User: Which surface does this nanobody cover on its target, a LuxR-family two-component transcriptional regulator from Nitrolancea hollandica Lb?

Target: MNTSSSPPAEISPARLVIVDDHALVREGLRSMLEAEPDLHIAGEAANGREAIELCRRLRPDVVLMDLRMPVMDGIAATRRIKAEYPSTHVIILTIRDSPDYLTEAREAGADAYLLKEVSHQEIAATIRHVLQRQPVRQQWRL

Starting nanobody: DVQLVESGGGLVQPGGSLRLSCAASESIANVLMMAWYRQGPGEQRELVAVIMSNGVTAYADSVKGRFTISRDNAKNMVYLLMSNLRPEDTAVYYCNRIFGSPWGQGTQVTVSS

Here is the predicted structure of the unmutated complex.
Amino acid sequence: MNTSSSPPAEISPARLVIVDDHALVREGLRSMLEAEPDLHIAGEAANGREAIELCRRLRPDVVLMDLRMPVMDGIAATRRIKAEYPSTHVIILTIRDSPDYLTEAREAGADAYLLKEVSHQEIAATIRHVLQRQPVRQQWRL
Amino acid sequence: DVQLVESGGGLVQPGGSLRLSCAASESIANVLMMAWYRQGPGEQRELVAVIMSNGVTAYADSVKGRFTISRDNAKNMVYLLMSNLRPEDTAVYYCNRIFGSPWGQGTQVTVSS
């Protein structure tokens, strides 16, 4: 085989799944994150059970997981995803600021926990951080 | 807690327009999503429009093309411009963060001939 003039290392867009029980929330998050060239929304789920199925089929890099959903909540889904697909990173994105939820998320294996006051820049930065594509800002780590 | 005060509702004829306002007691500049909800008589509260911190918007199918959500972070205001109003738009309208703040009193919109 010929030595090529060697392409530089290619960085593929991160493949994301958005999990939230409300379609407008998912649409808003998808539209916002698609503006980032290094991020791609590979799928969406309305509950934790659907999220697990998408992880099986799509093997996403990152799941953005809401905590409060019918059928299966985000803590239960996170625990199963991390057990079955340990290479998939889970970021909890929620409105709840409860020490109990933070502890449960950490124990379930969540890679990050973001509260409702974060901006879109902080979400994108956290995604890049869990994928080790950007310098670390320690205040977002679990 | 962030306090939210809705205003601008009223009685309007079908086809008319209204602009709702929502004043927040604290900065909304870092709030990822602000939203308008509505609750019709005997119905559950439903989400009708969202606006992201970067200005991206999304709308329920029932209001798409007729309603426009906007935010003014400098004034801590969120707005809903409603056009081509229909009787089924009659509801109490609320603004909020997605699943966050205590609900305000809302503002009544009544569309009738």

Model: It covers a largely nonpolar helical face from target Leu24 to Met32, the Lys116–Ser119 loop, and the adjoining helix bearing His120 and Ile123. Numbering is sequential along each chain, not by an antibody scheme. All structures and binding effects here are computed, with none measured in a laboratory.

User: Taking the best design so far as the template, what does the nanobody substitution pair Ser53→Asp/Ile98→Gln do?

Model: It is predicted to improve binding and becomes the template. In CDR2, Asp53 keeps serine's hydrogen bonds to target His120 and adds packing against His120 and Ser119. In CDR3, position 98 moves from target Val25 to Lys116, a plausible partner for glutamine. Contacts with target Leu93 and Ile95 disappear. Neither substitution can be credited alone.

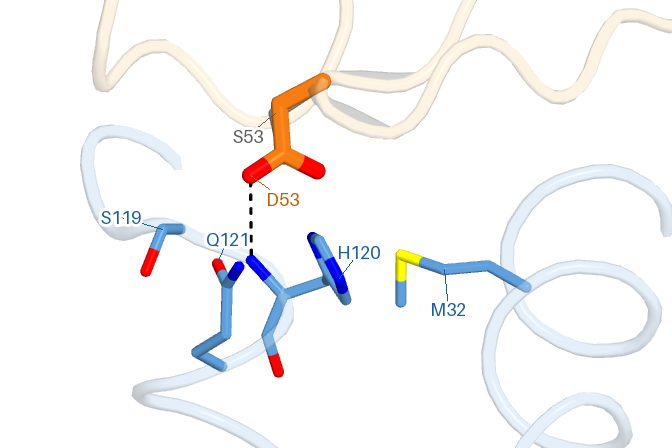
Ser53→Asp near target Ser119 and His120, with the old side chain gray, the new one orange and target residues blue. Here and below, any dashes link polar atoms that lie close in one sampled model; only those that persist from model to model count as bonds in the text.

User: What about Leu32→Ala/Asn54→Phe?

Model: This is predicted to impair binding severely. Leu32, in CDR1, nestles among target Met32, Lys116, His120 and Ile123, while CDR2's Asn54 touches Met32 and His120. The variant has no reliable placement, so an underfilled pocket or a crowding ring are only possible explanations.

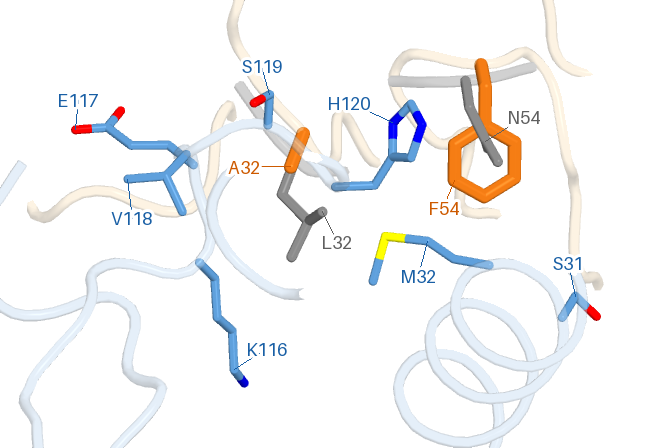
Leu32→Ala/Asn54→Phe with target Met32 and Lys116 through His120.

User: And Leu32→Ile?

Model: Predicted binding is essentially unchanged, so the template stays. Isoleucine, equally large and nonpolar, touches the same four target residues. Backbone hydrogen bonds to target Lys116 and Val118 appear without evident benefit.

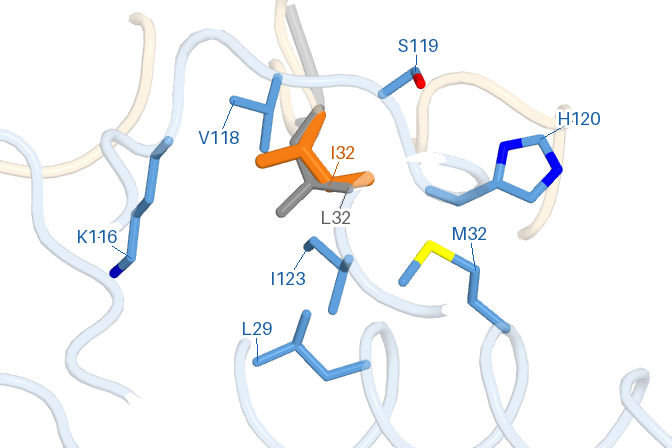
Leu32→Ile among target Met32, Lys116, Val118, His120 and Ile123.

User: How does Asn54→Asp fare?

Model: It is predicted to impair binding. Position 54 keeps target His120 but loses Met32, and the nanobody's Asp53 leaves target Ser119. A second negative charge, beside Asp53 and a nonpolar methionine, may be unwelcome.

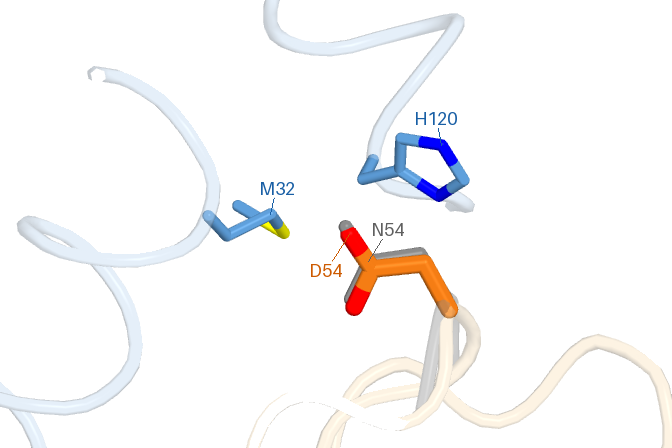
Asn54→Asp beside target Met32 and His120.

User: What happens with Val50→Ile/Asp53→Val?

Model: The pair is predicted to impair binding greatly. CDR2's position 50 still rests on target Leu24. Val53 touches target His120 but loses the hydrogen bonds and the Ser119 contact, and the nanobody's Asn54 also leaves His120. Losing polar anchoring is the likelier cause, though Ile50 may contribute.

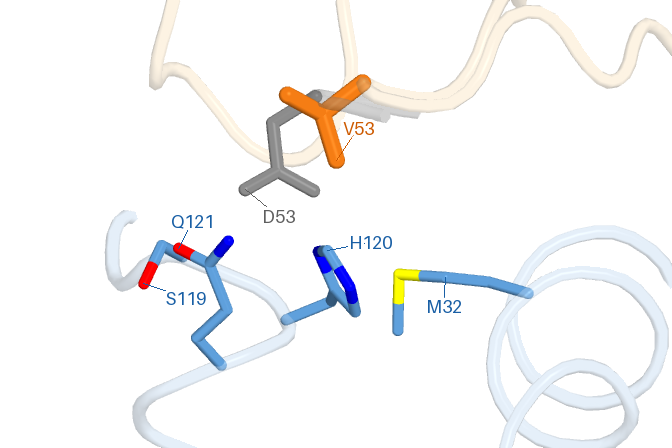
Asp53→Val near target Ser119 and His120.

User: And Gly100→Ala, in CDR3?

Model: Here the substitution is predicted to improve binding, and it joins the template. Neither residue consistently touches the target, so contacts offer no explanation. Alanine might steady the loop by restricting its backbone.

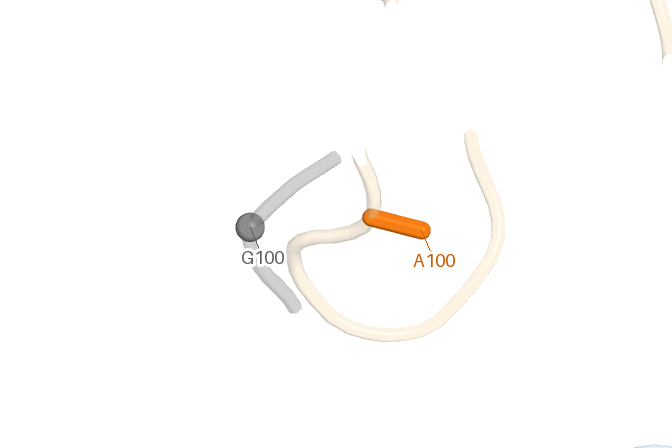
Gly100→Ala, with no target residue close enough to draw.

User: What does Met52→Trp do?

Model: It is predicted to impair binding sharply. CDR2's Met52 lies against target Gly28, Leu29 and Met32. Tryptophan keeps these and reaches target Val25, but the nanobody's Met33 loses that same partner. The rigid ring probably crowds a space that flexible methionine fits.

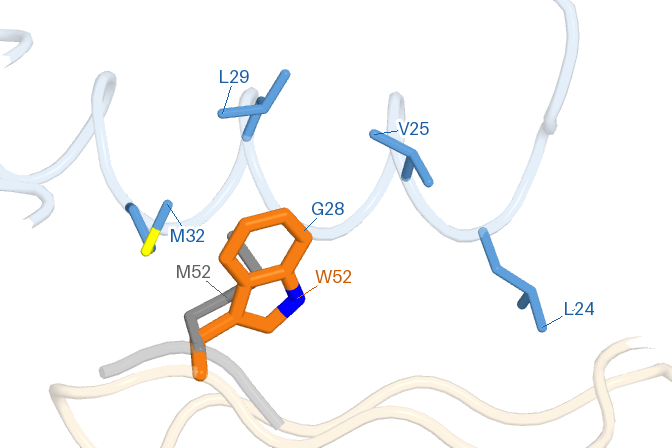
Met52→Trp against target Val25, Gly28, Leu29 and Met32.

User: And Val31→Leu, in CDR1?

Model: The prediction hardly moves, and valine stays. Val31 has no lasting target contact, while leucine reaches target Glu117. A hydrocarbon side chain presumably gains little beside that charged residue.

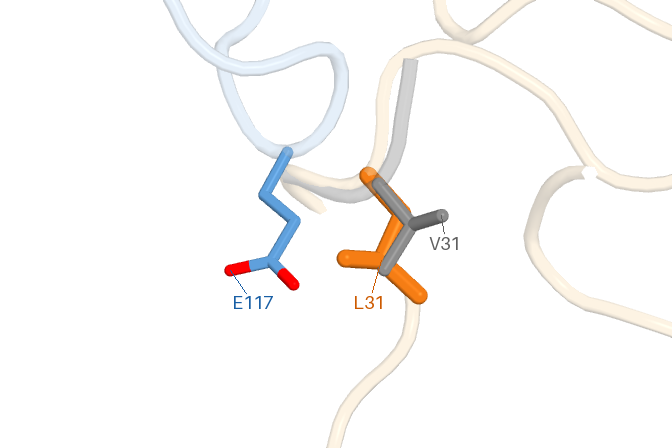
Val31→Leu beside target Glu117.

User: How does Leu32→Ile behave now that Ala100 is present?

Model: Predicted binding again stays level, so leucine remains. Isoleucine keeps leucine's partners, adds target Ser119, and again makes backbone hydrogen bonds with target Lys116 and Val118.

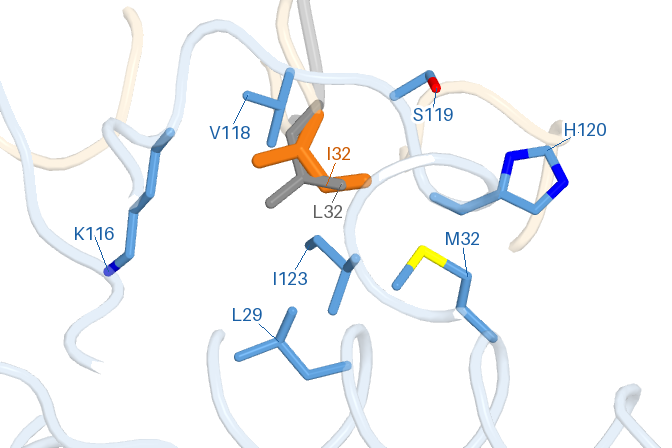
Leu32→Ile near target Met32, Lys116, Val118, Ser119 and His120.

User: And Leu32→Val?

Model: Valine is predicted to improve binding and enters the template. It keeps leucine's four packing partners and gains backbone hydrogen bonds to target Lys116 and Val118, while the nanobody's Asn30 also bonds to Val118. Isoleucine can make these bonds too, so they cannot be the whole explanation. The smaller side chain may simply fit more comfortably.

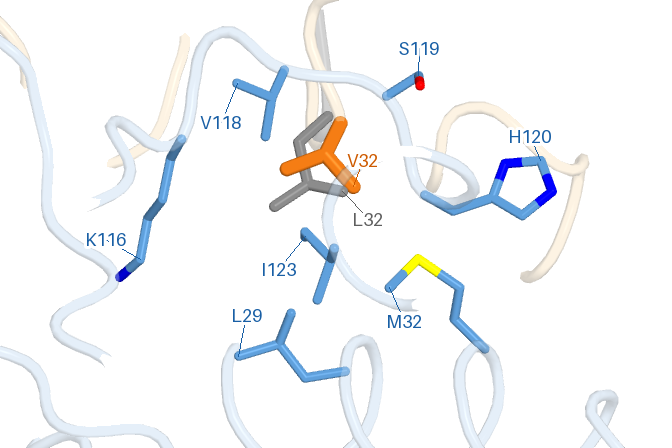
Leu32→Val among target Met32, Lys116, Val118, His120 and Ile123.

User: What comes of Val32→Gln/Val50→Leu?

Model: Together they are predicted to impair binding heavily. Gln32 loses target His120 and rearranges the hydrogen bonding: its side chain now engages the backbone of target Lys116 and Val118, and its backbone pairs with Glu117. The nanobody's Asn30 loses its bond. Position 50 still touches target Leu24. A polar group may suit this pocket poorly, but the two effects cannot be separated.

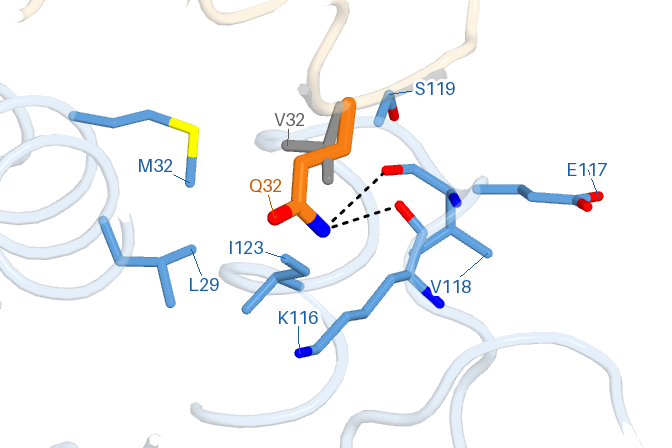
Val32→Gln near target Met32, Lys116, Glu117 and Val118.

User: And Asn54→Gln/Phe99→Leu?

Model: This variant is predicted to impair binding. Gln54 retains target Met32 and His120. In CDR3, Phe99 rests against target His22, whereas leucine only grazes Ile95. The nanobody's Val56 also loses target Met32. Either the missing ring or the longer amide could be responsible.

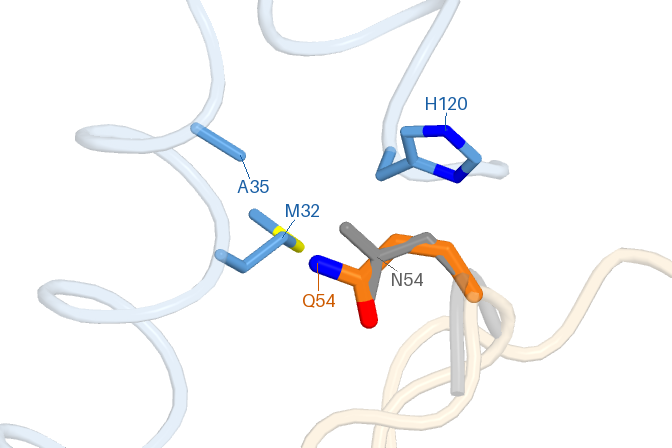
Asn54→Gln near target Met32, Ala35 and His120.

User: What about Gln98→Gly?

Model: Glycine is predicted to impair binding. In the current template, Gln98 hydrogen-bonds to target Asp20 and Lys116 and packs against Val25 and Lys116. Glycine keeps none of this, suggesting that the amide, which both donates and accepts hydrogen bonds, is useful here.

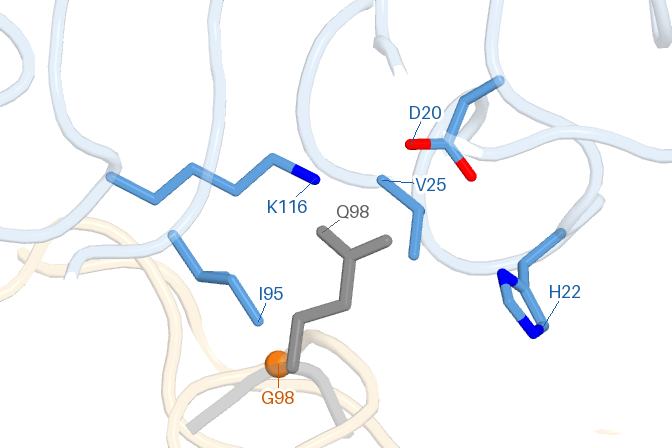
Gln98→Gly near target Asp20, Val25 and Lys116.

User: And Met33→Tyr, in CDR1?

Model: That is predicted to impair binding by a wide margin. Both side chains touch target Val25, but with tyrosine the nanobody's Val32 loses target His120, and its Val56 loses target Ser31 and Met32. The ring may wedge the surfaces apart.

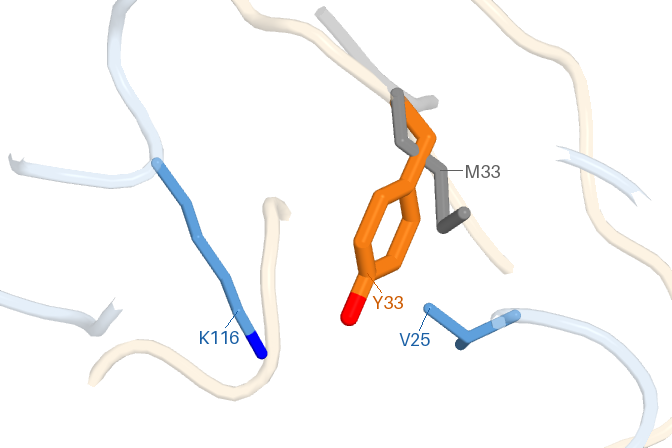
Met33→Tyr beside target Val25 and Lys116.

User: How about Val56→Phe, in CDR2?

Model: It is predicted to impair binding. Phenylalanine keeps valine's contacts with target Ser31 and Met32 and adds Ala35. The contacts do not explain the decline, though the ring may sit awkwardly against the helix.

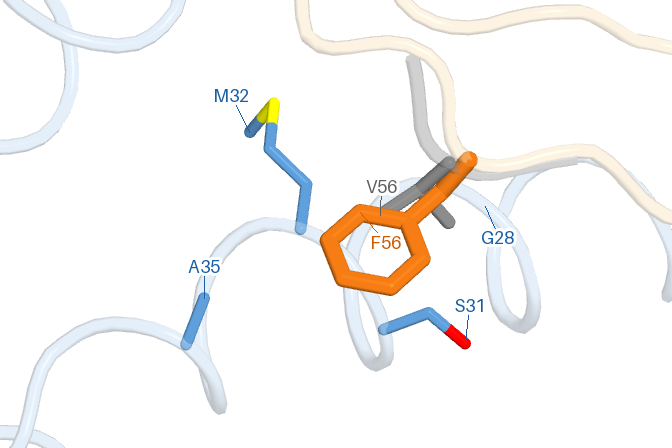
Val56→Phe against target Ser31, Met32 and Ala35.

User: And Val31→Tyr/Phe99→Tyr?

Model: Predicted binding is about the same, so neither is kept. Tyr31 leans on target Glu117, where valine only brushes the loop. Tyr99 preserves phenylalanine's contact with target His22, and neither hydroxyl finds a hydrogen bond across the interface.

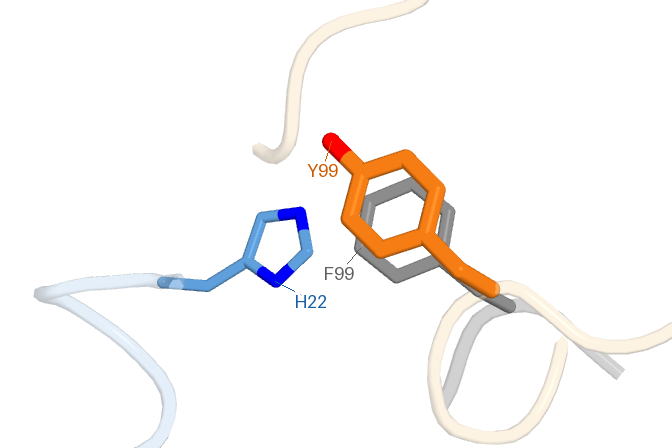
Phe99→Tyr beside target His22.

User: Which design comes out best?

Model: The one carrying Leu32→Val/Ser53→Asp/Ile98→Gln/Gly100→Ala, which is predicted to improve binding greatly over the start, with a confidently modelled interface.

Final nanobody: DVQLVESGGGLVQPGGSLRLSCAASESIANVVMMAWYRQGPGEQRELVAVIMDNGVTAYADSVKGRFTISRDNAKNMVYLLMSNLRPEDTAVYYCNRQFASPWGQGTQVTVSS

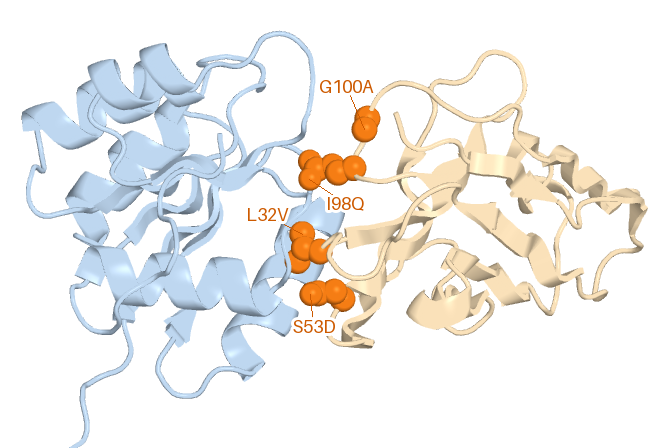
The final complex, with the target pale blue, the nanobody pale orange and its changed side chains as orange spheres.

User: So what does this target want from a binder?

Model: The predictions favor a compact nonpolar side chain at nanobody position 32, preferably valine, with backbone pairing to the target's Lys116–Val118 stretch. Along the target's Leu24–Met32 helix, they favor the nanobody's flexible Met33 and Met52 and small Val56, with Leu47 and Val50 covering target Leu24.

The favored polar anchors are nanobody Asp53 on target His120, neutral Asn54 beside it, and Gln98 between target Asp20 and Lys116. The nanobody's Arg97 forms a salt bridge with target Glu117, though no variant probes it. Position 99 appears to suit an aromatic ring, position 100 prefers alanine to glycine, and position 31 is tolerant.

The predictions disfavor aromatic bulk at 33, 52 and 56, negative charge at 54, and removing the side chain at 98. Paired substitutions also caution against alanine or glutamine at 32 and valine at 53. On this surface, fit appears to matter more than touching additional residues.